# Side-chain substitutions in a minibinder against Coxiella burnetii Mip

The target is the peptidyl-prolyl cis-trans isomerase Mip from Coxiella burnetii: ATPLKTEQDKLSYSMGVMTGKAFRKHDIKIDPQTFSMGLSDAYLGKETQMTEAEMRQTLQQFEKQSLQKMQHKMKQTAQQNAEKSRAFLTANKNKPGVKTLANGLQYKVLQAGQGQSPTLNDEVTVNYEGRLINGTVFDSSYKRGQPATFPLKSVIKGWQEALTRMKPGAIWEIYVPPQLAYGEQGAPGVIGPNEALIFKVNLISVKKK

The starting minibinder has 83 residues: NEQLKDNLLYFLMKVKKKARELLEEEGKTPEEVFKILKEEVEKRPLPNPESYIDQVKAIVDIIANNEDSEFLYFYLIIFVDSL

In silico complex, binder last:
């Protein structure tokens, strides 16, 4: 066998390996020889052995089947996460200092504030850290090195519920059920479906609208 | 992190499906489709919404140009896997 010598040989092989690994990882079942035949026919400008319409239909049907499989997996993950979130919140509501609102938000006052709480029309400046129930930190103003400012209308409902009850200077730990956070959809790539969230929120200041 | 990549791939595939439906079945312009999908992202208080909006824009543009649109699914697999 001829070794890979040219830069073109190395590039071609590297792209093939990368593609093959991705297909295998995602359980995309292809025949490598038939895949190579299609690549070669197109690259060399030969007539393809399927019409454009036939290829489109084949790829669309495969994509439809793949999406249905992904949807099933996401529903299973959403159900599993909902159970974990419910168990966490059920146990957490009984811990010392934890209060539970009618909508399901739980919180613990770590430091009381003074002054007037914001309304939904206001902006707030906070320091905060958000984590999943397994401890994974997904967001932190401390890691960015400065407080963040948000219009209260633009944040998740759990934050709206907590911050309109907090006073400047307060530090709360809040435990947000999924329906007051990102719900069944989650925040793709960052927060999974039906994840309860834990935030430590320090309300620094309020800007009246 | 593989669960988060699967979640992102699923989201992007749903965007692709909806974009194609709006372009091809409802006959909307790419600008109309982008506006609809951008507003759906903005309705939610997502972290870093510009990133999702950029991804939506790229998907709409690829489908609207009718080049590489059939390859887009495989692009998304490779893209997400590289993160």
């Amino acid at each position: 066998a001829t070794p890979l010598k040219t830069e073109q040989d190395k590039l071609s092989y590297s792209m093939g390996v990368m593609t093959g690994k991705a297909f295998r990882k995602h359980d995309i079942k292809i025949d490598p020889q038939t895949f190579s035949m299609g690549l070669s026919d197109a690259y060399l400008g030969k007539e393809t052995q399927m019409t454009e319409a036939e290829m489109r239909q084949t790829l669309q049907q495969f994509e439809k089947q793949s999406l249905q499989k992904m949807q099933h997996k996401m529903k299973q993950t959403a159900q599993q996460n909902a159970e974990k979130s419910r168990a966490f919140l059920t146990a957490n509501k009984n811990k010392p200092g934890v209060k539970t609102l009618a909508n399901g938000l739980q919180y613990k006052v770590l430091q009381a504030g003074q002054g007037q709480s914001p309304t939904l029309n206001d902006e707030v400046t906070v320091n905060y850290e958000g984590r999943l129930i397994n401890g994974t930190v997904f967001d932190s103003s401390y890691k960015r090195g400065q407080p963040a400012t948000f219009p209260l209308k633009s944040v998740i409902k759990g934050w709206q519920e907590a911050l309109t009850r907090m006073k400047p200077g307060a530090i709360w730990e809040i435990y947000v059920p999924p329906q007051l956070a990102y719900g069944e959809q989650g925040a793709p790539g960052v927060i999974g479906p039906n994840e309860a969230l834990i935030f430590k929120v320090n309300l620094i200041s309020v800007k009246k609208k | 992190n593989e669960q988060l990549k699967d979640n992102l791939l699923y989201f992007l595939m749903k965007v692709k499906k909806k974009a194609r439906e709006l372009l091809e079945e409802e006959g909307k312009t790419p600008e109309e489709v982008f506006k609809i999908l951008k507003e759906e992202v903005e309705k939610r208080p997502l972290p870093n919404p510009e990133s999702y909006i950029d991804q939506v824009k790229a998907i709409v543009d690829i489908i609207a140009n009718n080049e590489d649109s059939e390859f887009l699914y495989f692009y998304l697999i490779i893209f997400v896997d590289s993160l």

The site has two parts. Mip's helices offer nonpolar side chains, including Phe23, Phe62, Leu67 and Met70, among charged ones such as Lys25 and Glu63. A Mip loop presents Tyr182 and the stretch from Gln185 to Gly192. The binder meets these surfaces mainly through helix 1, helix 4 and its own loop at positions 44–47. All structures and effects on binding described here come from computation and have not been measured.

1. The starting design, as the current lead, receives Leu46→Met, Phe74→Tyr and Asp81→Glu, and the variant comes out behind in the prediction. Glu81 keeps the salt bridge to target Lys25 and adds a hydrogen bond to target His26. However, Met46 only grazes the target loop, and Tyr74 loses target Ile28, Leu59 and Phe62. Poorer nonpolar packing may outweigh the polar gain.

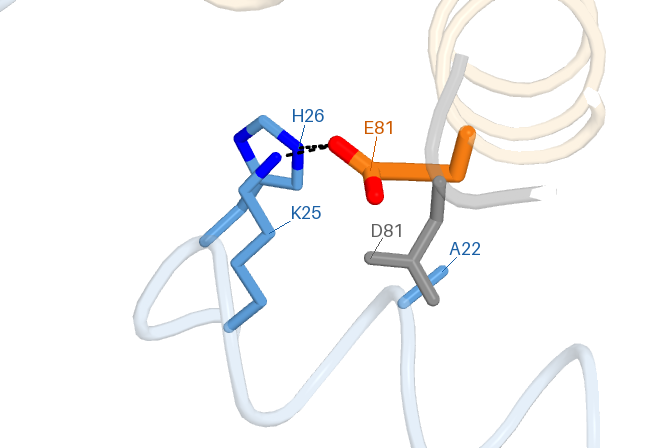
Binder Asp81→Glu, with the old side chain in gray, the new one in orange, and target Ala22, Lys25 and His26 in blue. Dashes in these pictures mark polar contacts in a single prediction; the text counts only contacts that most of the models share.

2. Asn7→Gln, Arg44→Lys, Leu46→Ile and Glu70→Tyr together come out behind the current lead. Gln7 makes additional hydrogen bonds to the target loop's backbone, but Lys44 loses arginine's bond to target Gly186, and Ile46 no longer reaches target Ala187. Tyr70 trades a salt bridge with target Arg56 for a hydrogen bond. Any of these losses could contribute.

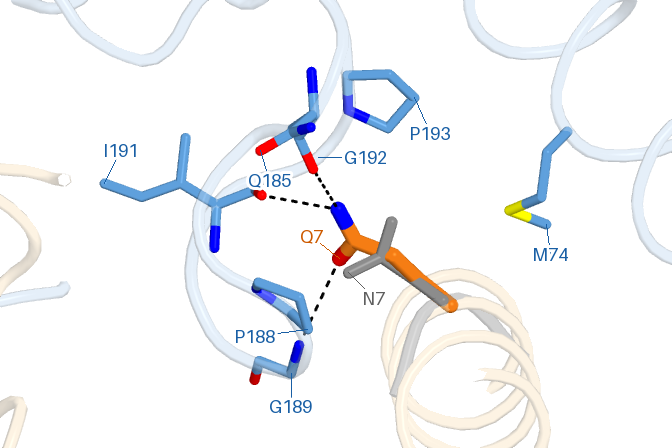
Asn7→Gln beside target Met74, Gln185, Pro188, Gly189 and Ile191.

3. With Glu2→Tyr, Gln3→Tyr and Arg44→His, the design falls behind in the prediction. Tyr3 gains hydrogen bonds to target Gly192 and Glu195, while Tyr2 gives up the salt bridge to target Lys25. His44 loses the bond to target Gly186, and binder Pro45 loses its backbone bond to target Tyr182, suggesting a less well seated binder loop.

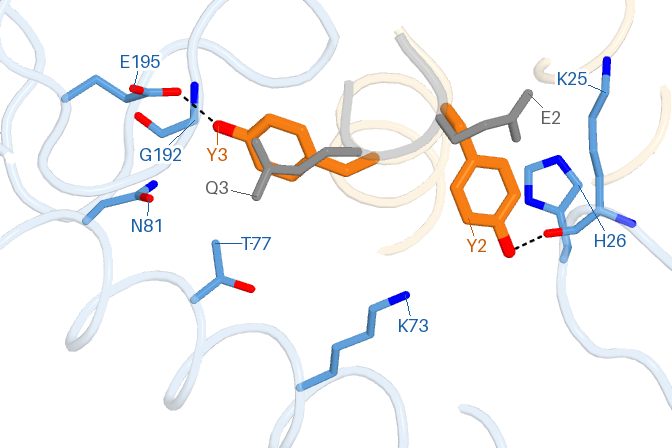
Gln3→Tyr and Glu2→Tyr with target Lys25, Thr77, Gly192 and Glu195.

4. Tyr10→Gln, Pro47→Met and Tyr73→Arg put the design far behind in the prediction. Tyr10 lies across target Leu67, Met70, Gln71 and Met74, whereas glutamine reaches only the methionines. Arg73 loses target Met70, and Met47 shifts from target Tyr182 and Ala187 toward Phe138 and Asp139. Reduced cover of the target helix and the loss of proline's rigidity are both plausible costs.

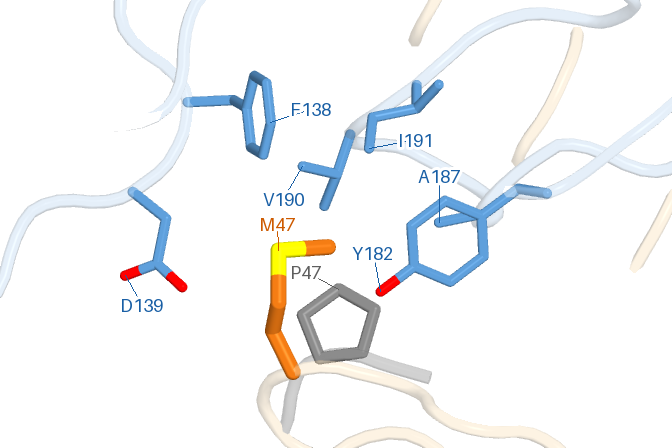
Pro47→Met among target Phe138, Asp139, Tyr182, Ala187 and Val190.

5. Leu46→Trp with Glu70→Gly comes out about level, and the current lead stays. The large indole keeps leucine's contacts, adds target Gln185 and Pro188, and hydrogen-bonds to the backbone of target Gly186, a bond that binder Arg44 loses. Gly70 forfeits the salt bridge to target Arg56. The effects may cancel, or each may be small.

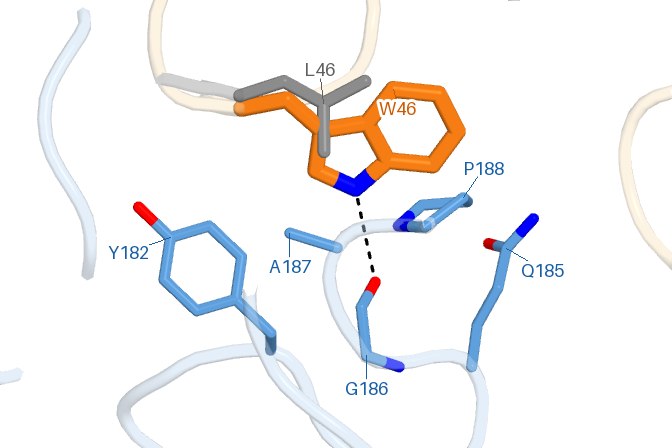
Leu46→Trp with target Tyr182 and Gln185 through Pro188.

6. The combination of Asp6→Tyr, Leu8→Ser and Phe11→Val comes out far behind. In the current lead, Asp6 pairs with target Lys73, while Leu8 and Phe11 rest against target Pro188. The variant cannot be placed reliably on Mip, so its contacts are unknown. Shrinking both side chains around the proline ring may remove a nonpolar anchor, though the missing charge could also matter.

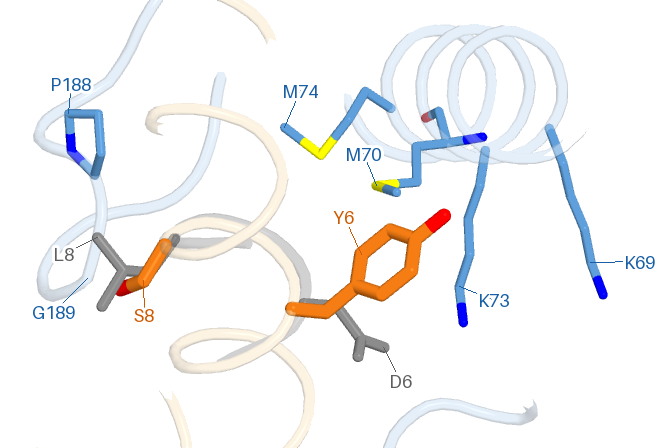
Asp6→Tyr and Leu8→Ser with target Met70, Lys73, Pro188 and Gly189.

7. Arg44→Gln, Pro45→Gly, Asn66→Ser and Phe79→Tyr leave the prediction essentially unchanged and are not kept. Gln44 still hydrogen-bonds to target Gln185. Gly45 loses proline's packing but preserves the bond to target Tyr182, which needs only a backbone. Binder positions 66 and 79 make no lasting contact in either form.

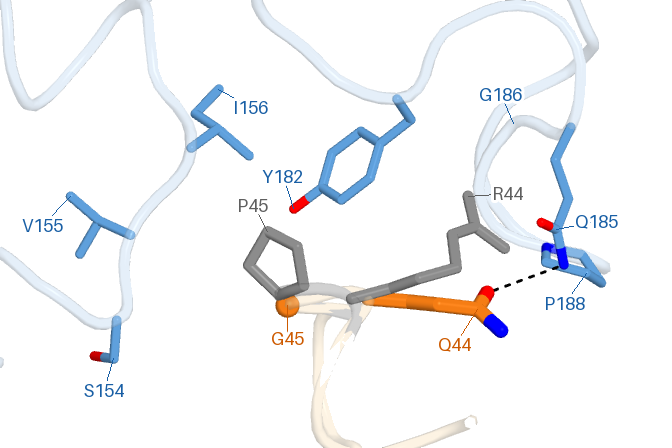
Arg44→Gln and Pro45→Gly near target Val155, Ile156, Tyr182 and Gln185.

8. Asn7→Ser and Ile78→Phe come out ahead in the prediction, and this design becomes the current lead. Ser7 keeps the hydrogen bond to the backbone of target Gly189 and touches target Met74 in place of Pro188. Where Ile78 only brushes target Ala22, Phe78 settles against both Thr19 and Ala22. The ring plausibly fills spare room, although this step does not separate the two substitutions.

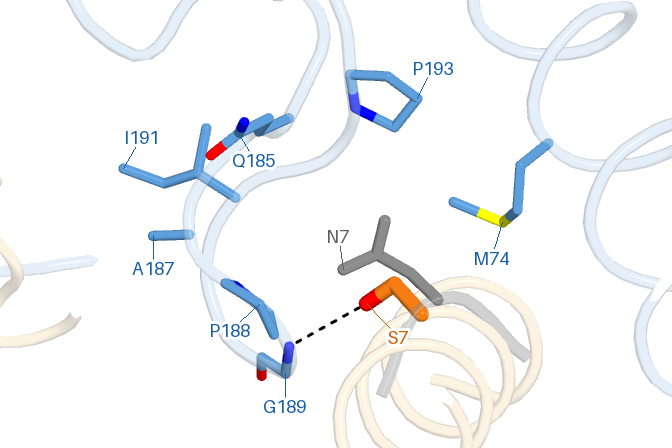
Asn7→Ser beside target Met74, Pro188 and Gly189.

9. Arg44→Lys, paired with the reversal Phe78→Ile, comes out behind the current lead. Ile78 makes only glancing contact with target Thr19 and Ala22. Lys44 still bonds to target Gln185 but loses the backbone of target Tyr182 and Gly186. Since step 7 tolerates the loss of arginine, the missing ring is the likelier cause, though lysine may carry its own cost.

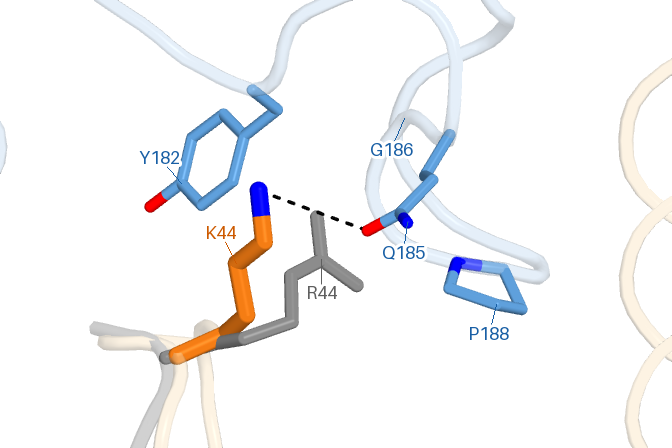
Arg44→Lys with target Tyr182, Gln185, Gly186 and Pro188.

10. After Leu4→Lys, Tyr52→Ile and Asp81→Ser, the design lands far behind in the prediction. Lys4 gains a salt bridge to target Glu195 but loses leucine's contact with target Ile191. Tyr52 both touches target Pro188 and hydrogen-bonds to its backbone, and isoleucine does neither. Ser81 cannot form a salt bridge with target Lys25. The new charge pair apparently cannot offset losses on both parts of the site.

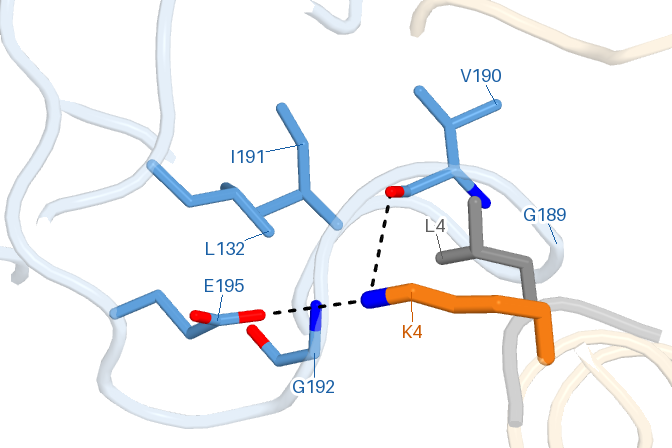
Leu4→Lys near target Gly189, Val190, Ile191 and Glu195.

11. Phe11→Trp, Lys16→Met and Leu46→Trp move the design ahead in the prediction, and all are carried forward. Trp11 stays on target Pro188, and Trp46 now joins it there while bonding to the backbone of target Gly186. Met16 still touches target Glu63, whose salt bridge passes to binder Arg20. Fuller aromatic cover of the proline may help, but the tie in step 5 cautions against crediting Trp46 alone.

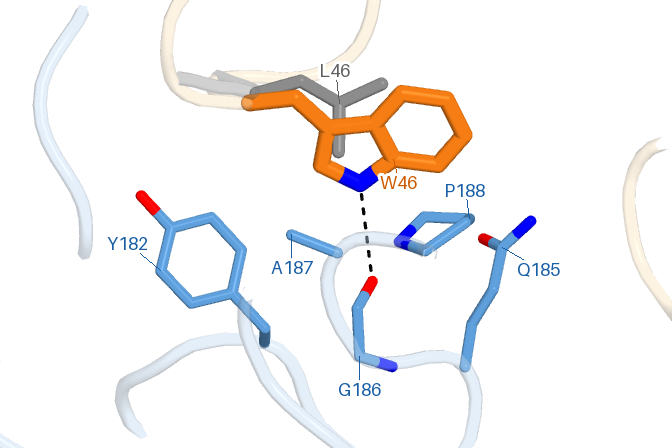
Leu46→Trp beside target Tyr182, Gly186, Ala187 and Pro188.

12. Glu2→Gln and Glu70→Gly come out roughly even with the current lead, which is retained. Gln2 replaces the salt bridge to target Lys25 with a hydrogen bond. Glu70 here lies against target Leu59 but also near the like charge of target Glu52, so glycine may relieve some repulsion at the price of some packing.

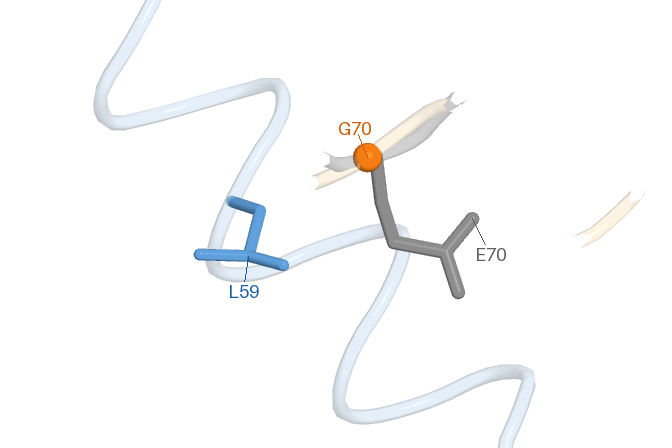
Glu70→Gly next to target Leu59.

13. With Lys17→His, Asp68→Asn, Glu70→Gly and Phe71→Met, the design comes out ahead in the prediction and becomes the current lead. His17 touches target Leu67 as lysine does, Gly70 only skims target Leu59, and binder positions 68 and 71 have no persistent partner. These contacts do not explain the gain. Removing two acidic groups may ease repulsion from target Glu52, though Gly70 brings no evident benefit in steps 5 and 12.

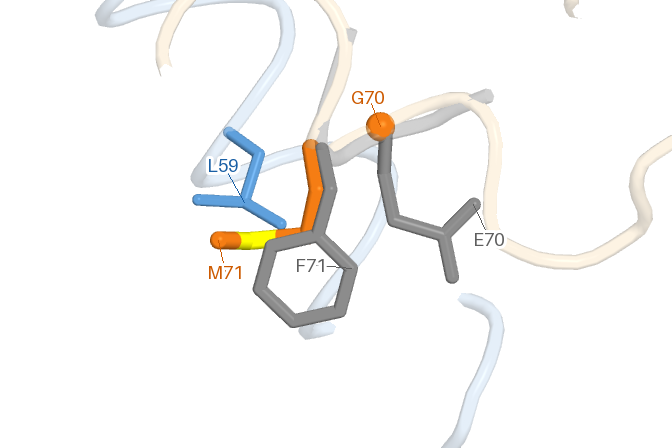
Glu70→Gly and Phe71→Met with target Leu59.

14. Arg44→Thr, Pro47→Thr and Ile77→Asn fall behind in the prediction. Thr44 loses the hydrogen bond to target Gln185, while Thr47 and Asn77 gain bonds to target Asp139 and His26, respectively. Polar groups must shed water to form such bonds, so the net return may be small. Pro47 touches Mip only lightly in the current lead, but it may help shape the binder loop.

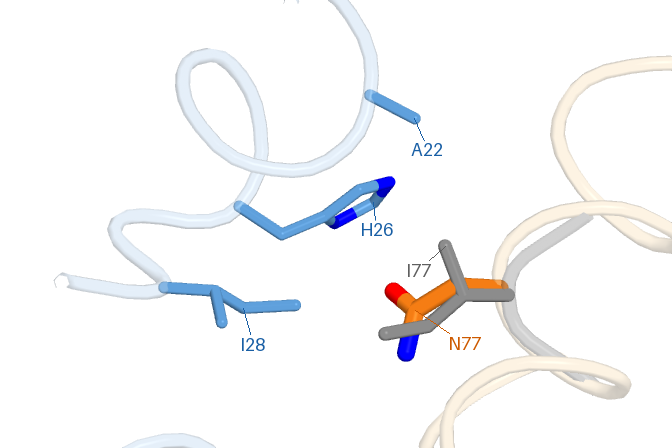
Ile77→Asn among target Ala22, His26 and Ile28.

15. For Lys14→Ile, Trp46→Phe and Tyr73→Leu, the prediction is about level, and the current lead stands. Phe46 still covers target Tyr182, Ala187 and Pro188, while binder Arg44 takes over the bond to target Gly186. Leu73 keeps target Phe62 and Glu63, and binder position 14 remains peripheral. Other bulky nonpolar side chains thus seem adequate at positions 46 and 73.

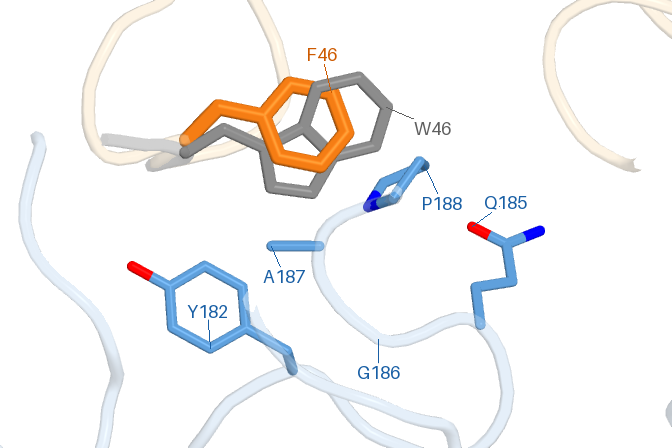
Trp46→Phe with target Tyr182 and Gln185 through Pro188.

16. Glu2→Gln, Met16→Gln, Arg44→Ala and Phe74→Ile come out on a par with the current lead and are not adopted. Gln2 and Gln16 hydrogen-bond to target Lys25 and Glu63, respectively. Ala44 loses target Gln185, and Ile74 retains only target Phe23, although binder Ile77 picks up target Ile28. Neither Arg44 nor the Phe74 ring appears essential in this setting.

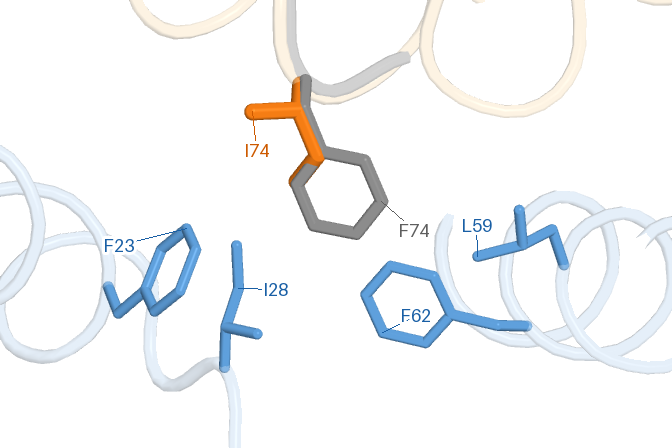
Phe74→Ile among target Phe23, Ile28, Leu59 and Phe62.

The best design overall comes from step 13 and is far ahead of the start in the prediction, with a confidently modelled interface. It carries Asn7→Ser, Phe11→Trp, Lys16→Met, Lys17→His, Leu46→Trp, Asp68→Asn, Glu70→Gly, Phe71→Met and Ile78→Phe.

Its sequence is: NEQLKDSLLYWLMKVMHKARELLEEEGKTPEEVFKILKEEVEKRPWPNPESYIDQVKAIVDIIANNENSGMLYFYLIFFVDSL

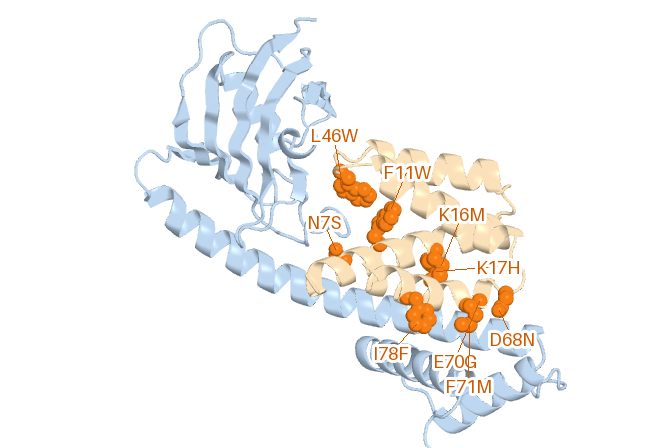
The whole final complex, with the target in pale blue, the binder in pale orange, and side chains that differ from the start as orange spheres.

Because substitutions come in groups, preferences at single positions remain inferences. At Mip's loop, the predictions favor surrounding target Pro188 with large nonpolar side chains: binder Leu8, aromatic rings at 11 and 46, and Tyr52. Binder Leu4 covers the adjoining stretch, while Ser7, Trp46 and Tyr52 hydrogen-bond to the loop's backbone.

On Mip's helices, the predictions favor binder Tyr10 and Met13 over target Leu67 and Met70, hydrophobic side chains at binder positions 73, 74 and 77, and Phe78 against target Thr19 and Ala22. Binder Asp6, Arg20 and Asp81 complement target Lys73, Glu63 and Lys25, respectively. Binder positions 2, 44 and 70 can do without their charges.

The changes to avoid, according to the predictions, are shrinking the side chains around target Pro188, replacing binder Tyr10 or Pro47, and giving up nonpolar packing for an extra hydrogen bond or salt bridge.